User: The target is a solute-binding protein family 3/N-terminal domain-containing protein from Blastopirellula marina.

Target sequence: MILCWGCEFPRDPHGTADRVRGHVLRVGMTQQAPWAVEQNGERSGFEVELVQKLAAEQQAKIVWQAGNESELVKRLERGELDLAIGGFVRPTPWEGRVALTRSWGDAAGLEHVFLVPPGENRWLLLLDRWLAAHAEEIRQWNDRKGV

Starting nanobody: QVQLQESGGGLVQAGGSLRLSCAASGGISSILAMAWFRQAPGKAREFAAGIYWGSGDTDYEDSVKGRFTISRDNAKNTMYLQMNSLKPEDTAVYYCAARPLSTLFGGFRAEAFDYWGKGTQVTVSS

The two are predicted to dock like this:
Amino acid sequence: MILCWGCEFPRDPHGTADRVRGHVLRVGMTQQAPWAVEQNGERSGFEVELVQKLAAEQQAKIVWQAGNESELVKRLERGELDLAIGGFVRPTPWEGRVALTRSWGDAAGLEHVFLVPPGENRWLLLLDRWLAAHAEEIRQWNDRKGV
Amino acid sequence: QVQLQESGGGLVQAGGSLRLSCAASGGISSILAMAWFRQAPGKAREFAAGIYWGSGDTDYEDSVKGRFTISRDNAKNTMYLQMNSLKPEDTAVYYCAARPLSTLFGGFRAEAFDYWGKGTQVTVSS
């Protein structure tokens, strides 16, 4: 048995934050109007637009993968996705298996999150800071949608 | 300041094809998306086709799906609209538009676009 005095939590085993910049953002998507919708190969929705803006700021191309919640969670655990979207809210049964971003509220008072690969702490921090920086834009959009 | 220049419009018979181009200059590095809007005589300007500049993801108005193809050449900062199987109802002034990275949410709604070209006329005769 190896004892590690002063050991910290495992660092970003996949290096997601560094890898995505200037390269590819792999995004899982489940259908949930008005947050994420795919029709005839075309994607739309509030969370899709957030991801498009994030990817543009990271200078990253997006590879989309559709799936149900459990399929997306498995791919996140395997390091096959960088992010999953589609109207996920907390509390969620997935919280013990994947990381969650900070939440934002919608007009109905639900706390929305994105799902993130476990252990990618710099990636999660980047996403949380990004969501915080856009919190007012998100609030304004949610208010208009309620009309 | 971003400037947009459309070209490739003209007169074509129904069933024909045209390819529109939109060259972008000045500050283009901060573009989130580009799109084609069109305005028929006596009608409001409407979305036709759009593309997210980074991801390459596209969207189309229902009446043009399968007939129009939007694309981009990042090296030339140019967006294209390939218009096939043209119909008389496609007759309109076609506007190139760009949505800056700094805009609020809006997808491909006209209100989200800050930069507009002068437009190019497309006329489809029967």

Model: All structures and outcomes here are computed predictions, not laboratory measurements.

User: The first round is D59E, numbering sequentially along each chain. The binder's Asp59, in CDR2, lies near the like-charged target Glu42. Does this change reduce the binder's hold?

Model: No, the predicted hold becomes firmer, and D59E enters the parent sequence, the best design so far. Glu59 packs against Glu42, while binder Phe105 loses contact with target Ile138. The like charges remain close, so the benefit may come from the longer side chain's packing.

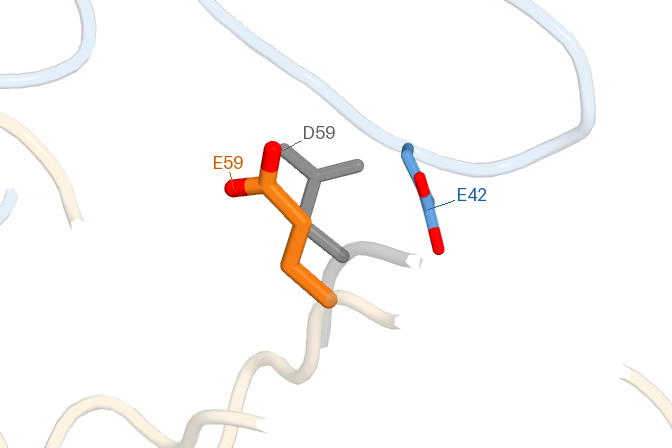
D59E beside target Glu42, with the old side chain gray, the new one orange and target residues blue. These views use one predicted model apiece and draw its polar contacts as dashes; only those that persist from model to model count as bonds in the text.

User: Binder Leu32, in CDR1, rests against target Gln52 and Lys53. Is the L32Q variant a stronger binder?

Model: No, it is predicted to be far weaker, with no reliable bound arrangement. A polar amide probably cannot replace leucine's packing against the carbon stems of those side chains.

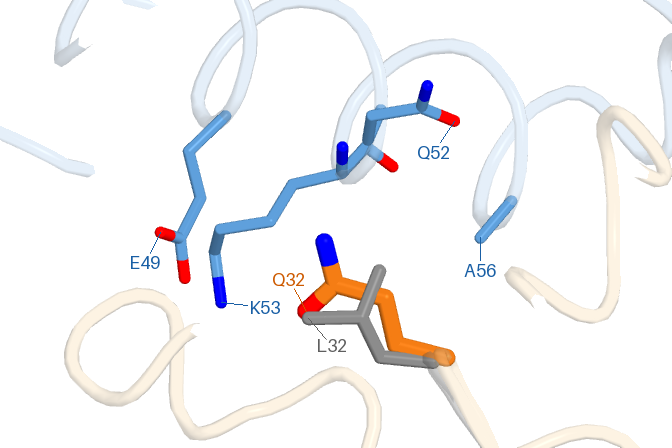
L32Q overlaid on the parent pose, with target Glu49, Gln52, Lys53 and Ala56.

User: Binder Phe105, in CDR3, touches target Phe46, Glu49 and Trp141. Would F105R be expected to raise or lower binding?

Model: Lower it, most likely by a lot. The binder's placement becomes uncertain. Although arginine could in principle pair with Glu49, the two aromatic neighbours probably favor a ring.

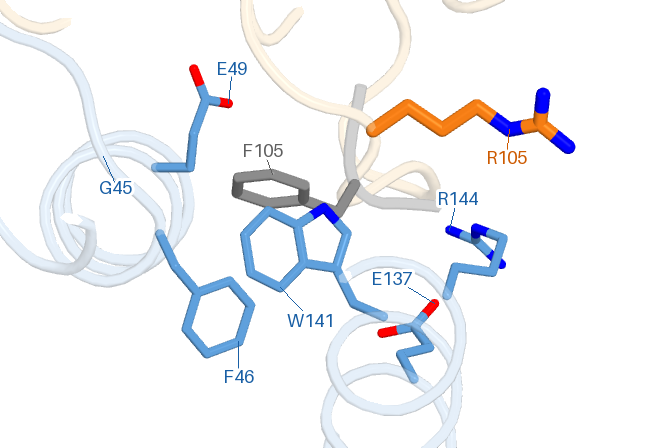
F105R among target Phe46, Glu49, Glu137, Trp141 and Arg144.

User: Evaluate how F105K, replacing that same ring, compares with the parent sequence.

Model: It probably underperforms the parent by a wide margin, and no dependable complex emerges. Lysine is flexible and charged, and likely lacks the broad nonpolar face this patch prefers.

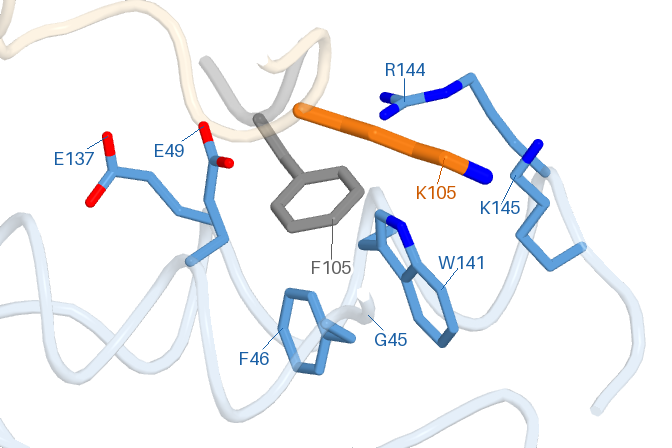
F105K among target Phe46, Glu49, Trp141, Arg144 and Lys145.

User: Binder Tyr52, in CDR2, lies against the target's Gln52. Would Y52R strengthen the grip?

Model: No, the modelled grip weakens sharply. No trustworthy pose remains to inspect, but arginine may sacrifice ring packing while adding a charge that is costly to bury.

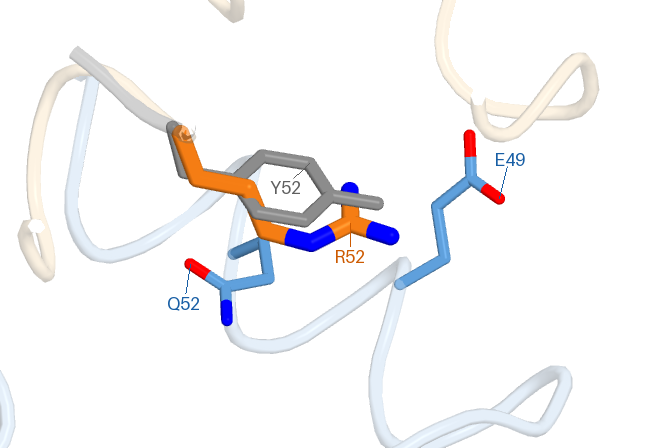
Y52R overlaid on the parent pose, with target Glu49 and Gln52.

User: Binder Gly107, in CDR3, hydrogen bonds through its backbone to target Glu49. Does the nanobody bind better with G107H?

Model: No, predicted binding is worse. His107 keeps that bond and adds contact with target Ser44, so the contacts do not explain the decline. The loop may need glycine's backbone freedom.

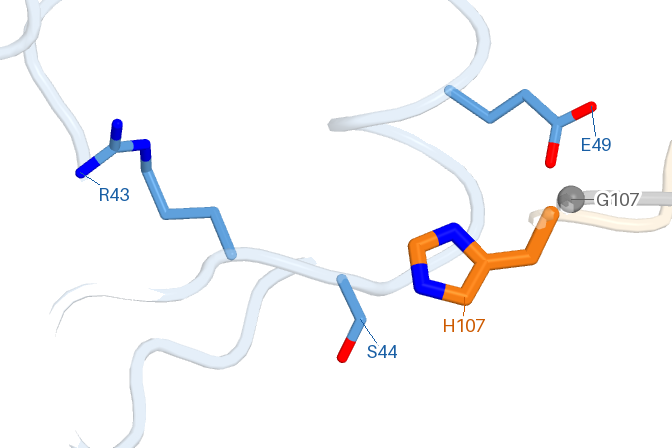
G107H with target Arg43, Ser44 and Glu49.

User: Binder Asp57, in CDR2, forms a salt bridge with target Arg43 and hydrogen bonds to target Gln52 and Trp64. Does D57V reduce the hold?

Model: Yes, the predicted hold is greatly reduced, and the binder has no well-defined position. Valine's side chain can make none of those polar interactions, which likely accounts for the loss.

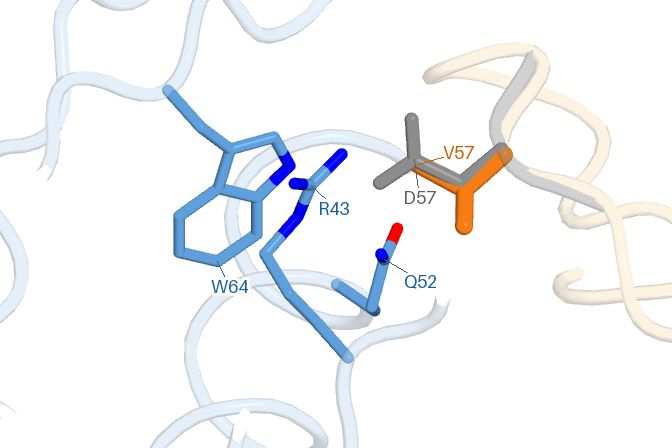
D57V overlaid on the parent pose, with target Arg43, Gln52 and Trp64.

User: Binder Ser55, also in CDR2, hydrogen bonds to target Gln52 and touches target Ile62. Is the S55D variant a stronger binder?

Model: No, it is computed to be much weaker, without a convincing pose. Aspartate is larger, charged and unable to donate a hydrogen bond as serine's hydroxyl can, and any of these differences could matter.

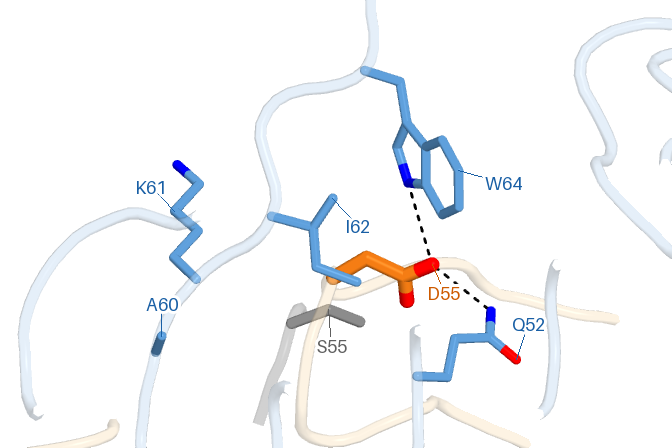
S55D with target Gln52, Ala60, Lys61, Ile62 and Trp64.

User: Would L32Y, replacing the binder leucine against target Gln52 and Lys53, raise or lower binding?

Model: It is expected to lower it steeply, leaving the complex unresolved. Tyrosine may be too bulky against this helix. Together with the glutamine result, this suggests that both size and nonpolar character count.

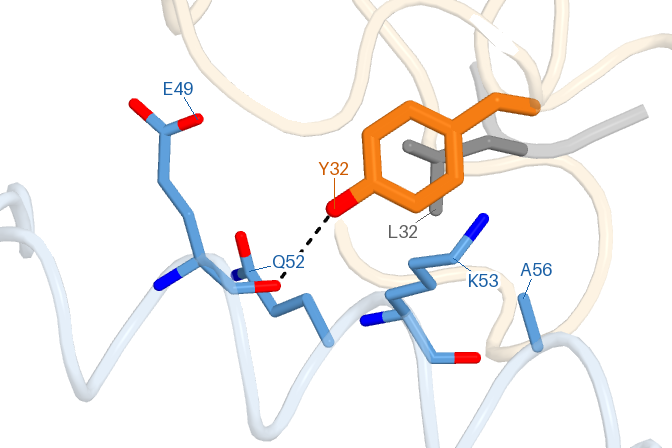
L32Y with target Glu49, Gln52, Lys53 and Ala56.

User: Evaluate F105Y, which adds a hydroxyl to the binder ring touching target Phe46, Glu49 and Trp141.

Model: It probably outperforms the parent sequence by a wide margin, and is carried forward alongside D59E. Tyr105 keeps those contacts, reaches target Gly45 and gains a backbone-mediated hydrogen bond with target Glu137. Elsewhere, binder Leu101 loses contact with target Glu57, and binder Arg99 approaches the like-charged target Lys53. Preserving the aromatic fit while adding a polar group appears to outweigh these shifts.

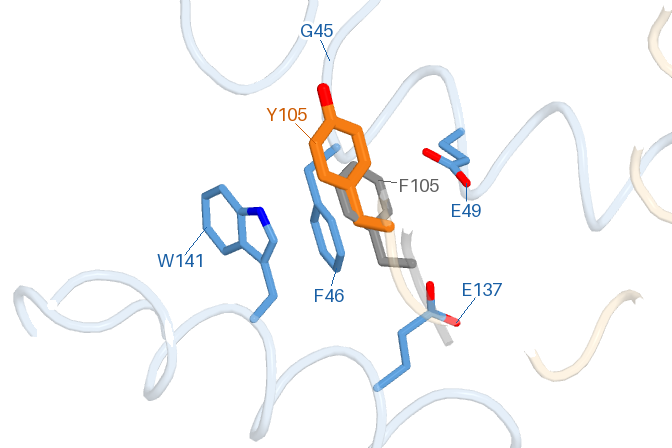
F105Y among target Gly45, Phe46, Glu49, Glu137 and Trp141.

User: In this parent, binder Ser55 contacts target Gln52 and Ile62 and shares a backbone-to-backbone hydrogen bond with target Ala60. Would S55D strengthen the grip here?

Model: No, it again greatly weakens the predicted grip and leaves no reliable pose. With the backbones so close, there may be little room for a carboxylate and its surrounding water.

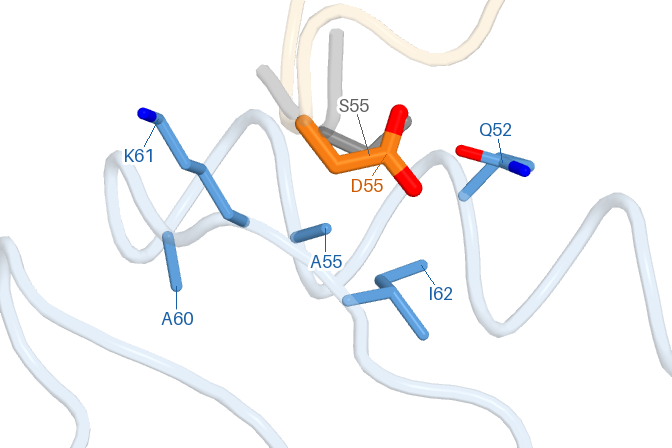
S55D overlaid on the parent pose, with target Gln52, Ala55, Ala60 and Ile62.

User: Binder Leu104, in CDR3, leans on target Glu137 and Gln140. Does the nanobody bind better with L104R?

Model: No, modelled binding is far worse, and the docking becomes uncertain. A nearby glutamate does not guarantee a useful salt bridge, and leucine's nonpolar packing probably matters more.

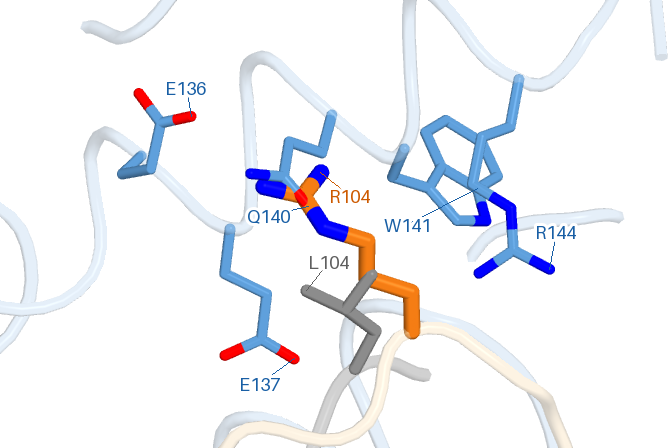
L104R overlaid on the parent pose, with target Glu136, Glu137, Gln140 and Arg144.

User: Does L104A, shortening that same leucine, reduce the hold?

Model: Yes, the predicted hold is much reduced. Ala104 only grazes target Glu49, Lys53 and Glu137, although binder Leu101 regains contact with target Glu57. A methyl group seems too short to cover the helix surface that leucine reaches.

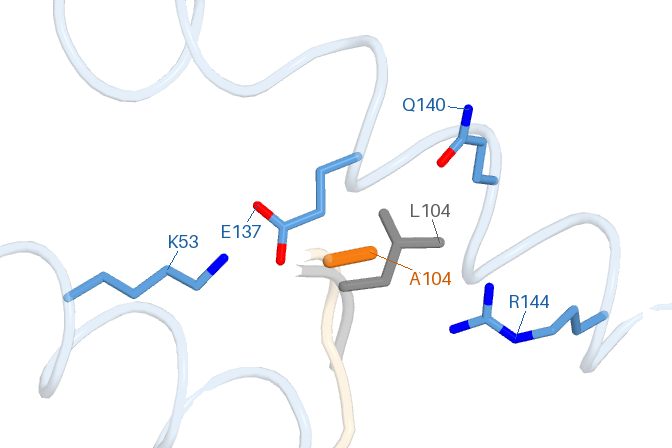
L104A with target Lys53, Glu137, Gln140 and Arg144.

User: Y52W enlarges the binder ring lying against target Gln52. Is this variant a stronger binder?

Model: Yes, it is predicted to be stronger, and the change joins the parent sequence. Trp52 covers target Glu49 as well as Gln52, so the broader ring plausibly fits the helix better. Binder Leu101 also touches target Glu57 again, and binder Tyr105 gains a backbone-mediated hydrogen bond with target Arg144.

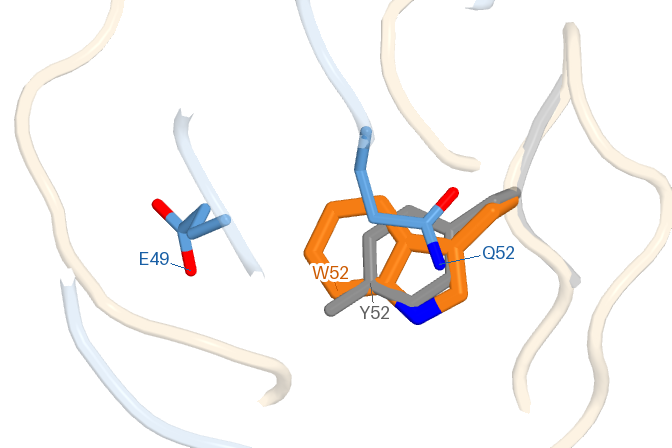
Y52W with target Glu49 and Gln52.

User: Binder Asp57 now hydrogen bonds to target Gln52 and Trp64. Would D57I be expected to raise or lower binding?

Model: Lower it, most likely severely, with no credible bound pose. Like valine, isoleucine is branched and nonpolar, and losing those hydrogen bonds is the probable cost.

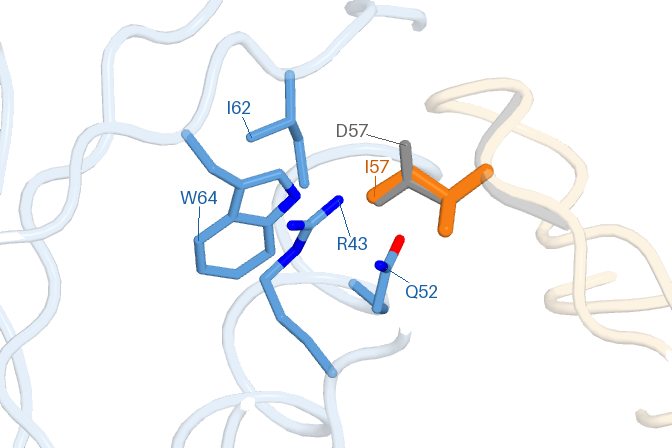
D57I overlaid on the parent pose, with target Arg43, Gln52, Ile62 and Trp64.

User: Which design leads, and what does this target want from a binder?

Model: The best design combines D59E, F105Y and Y52W, and is predicted to bind far better than the starting nanobody.

Final sequence: QVQLQESGGGLVQAGGSLRLSCAASGGISSILAMAWFRQAPGKAREFAAGIWWGSGDTEYEDSVKGRFTISRDNAKNTMYLQMNSLKPEDTAVYYCAARPLSTLYGGFRAEAFDYWGKGTQVTVSS

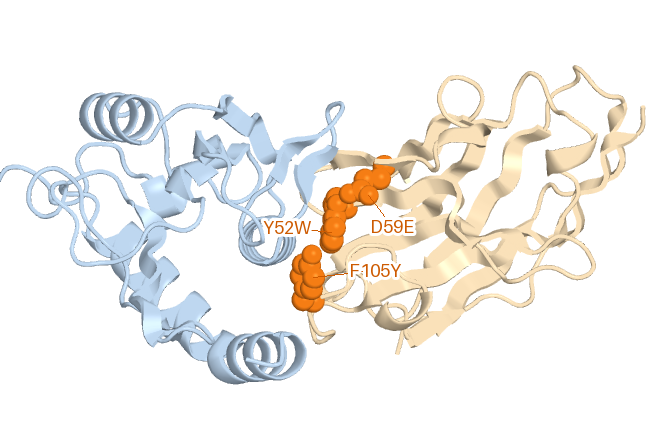
The whole final complex, with the target pale blue, the binder pale orange and the side chains changed by Y52W, D59E and F105Y as orange spheres.

The predictions favor modest extensions that preserve a side chain's character. Binder position 105 prefers an aromatic ring against target Phe46 and Trp141, with tyrosine the best of those tried. Binder position 52 prefers tryptophan across target Glu49 and Gln52, and position 59 prefers glutamate to aspartate beside target Glu42.

They also favor keeping the binder's leucines at 32 and 104 for packing, its small hydrogen-bonding Ser55 and Asp57, and glycine at 107. Salt bridges from binder Arg99 to target Glu49 and from binder Lys65 to target Glu42 appear in the modelled interface too, though no round tests them.

The changes they disfavor on the binder are positive charge at 52, 104 or 105, aspartate at 55, branched nonpolar residues at 57, glutamine or tyrosine at 32, alanine at 104 and histidine at 107. Despite the target's many glutamates, the predictions favor close packing and preserved hydrogen bonds over added opposite charge.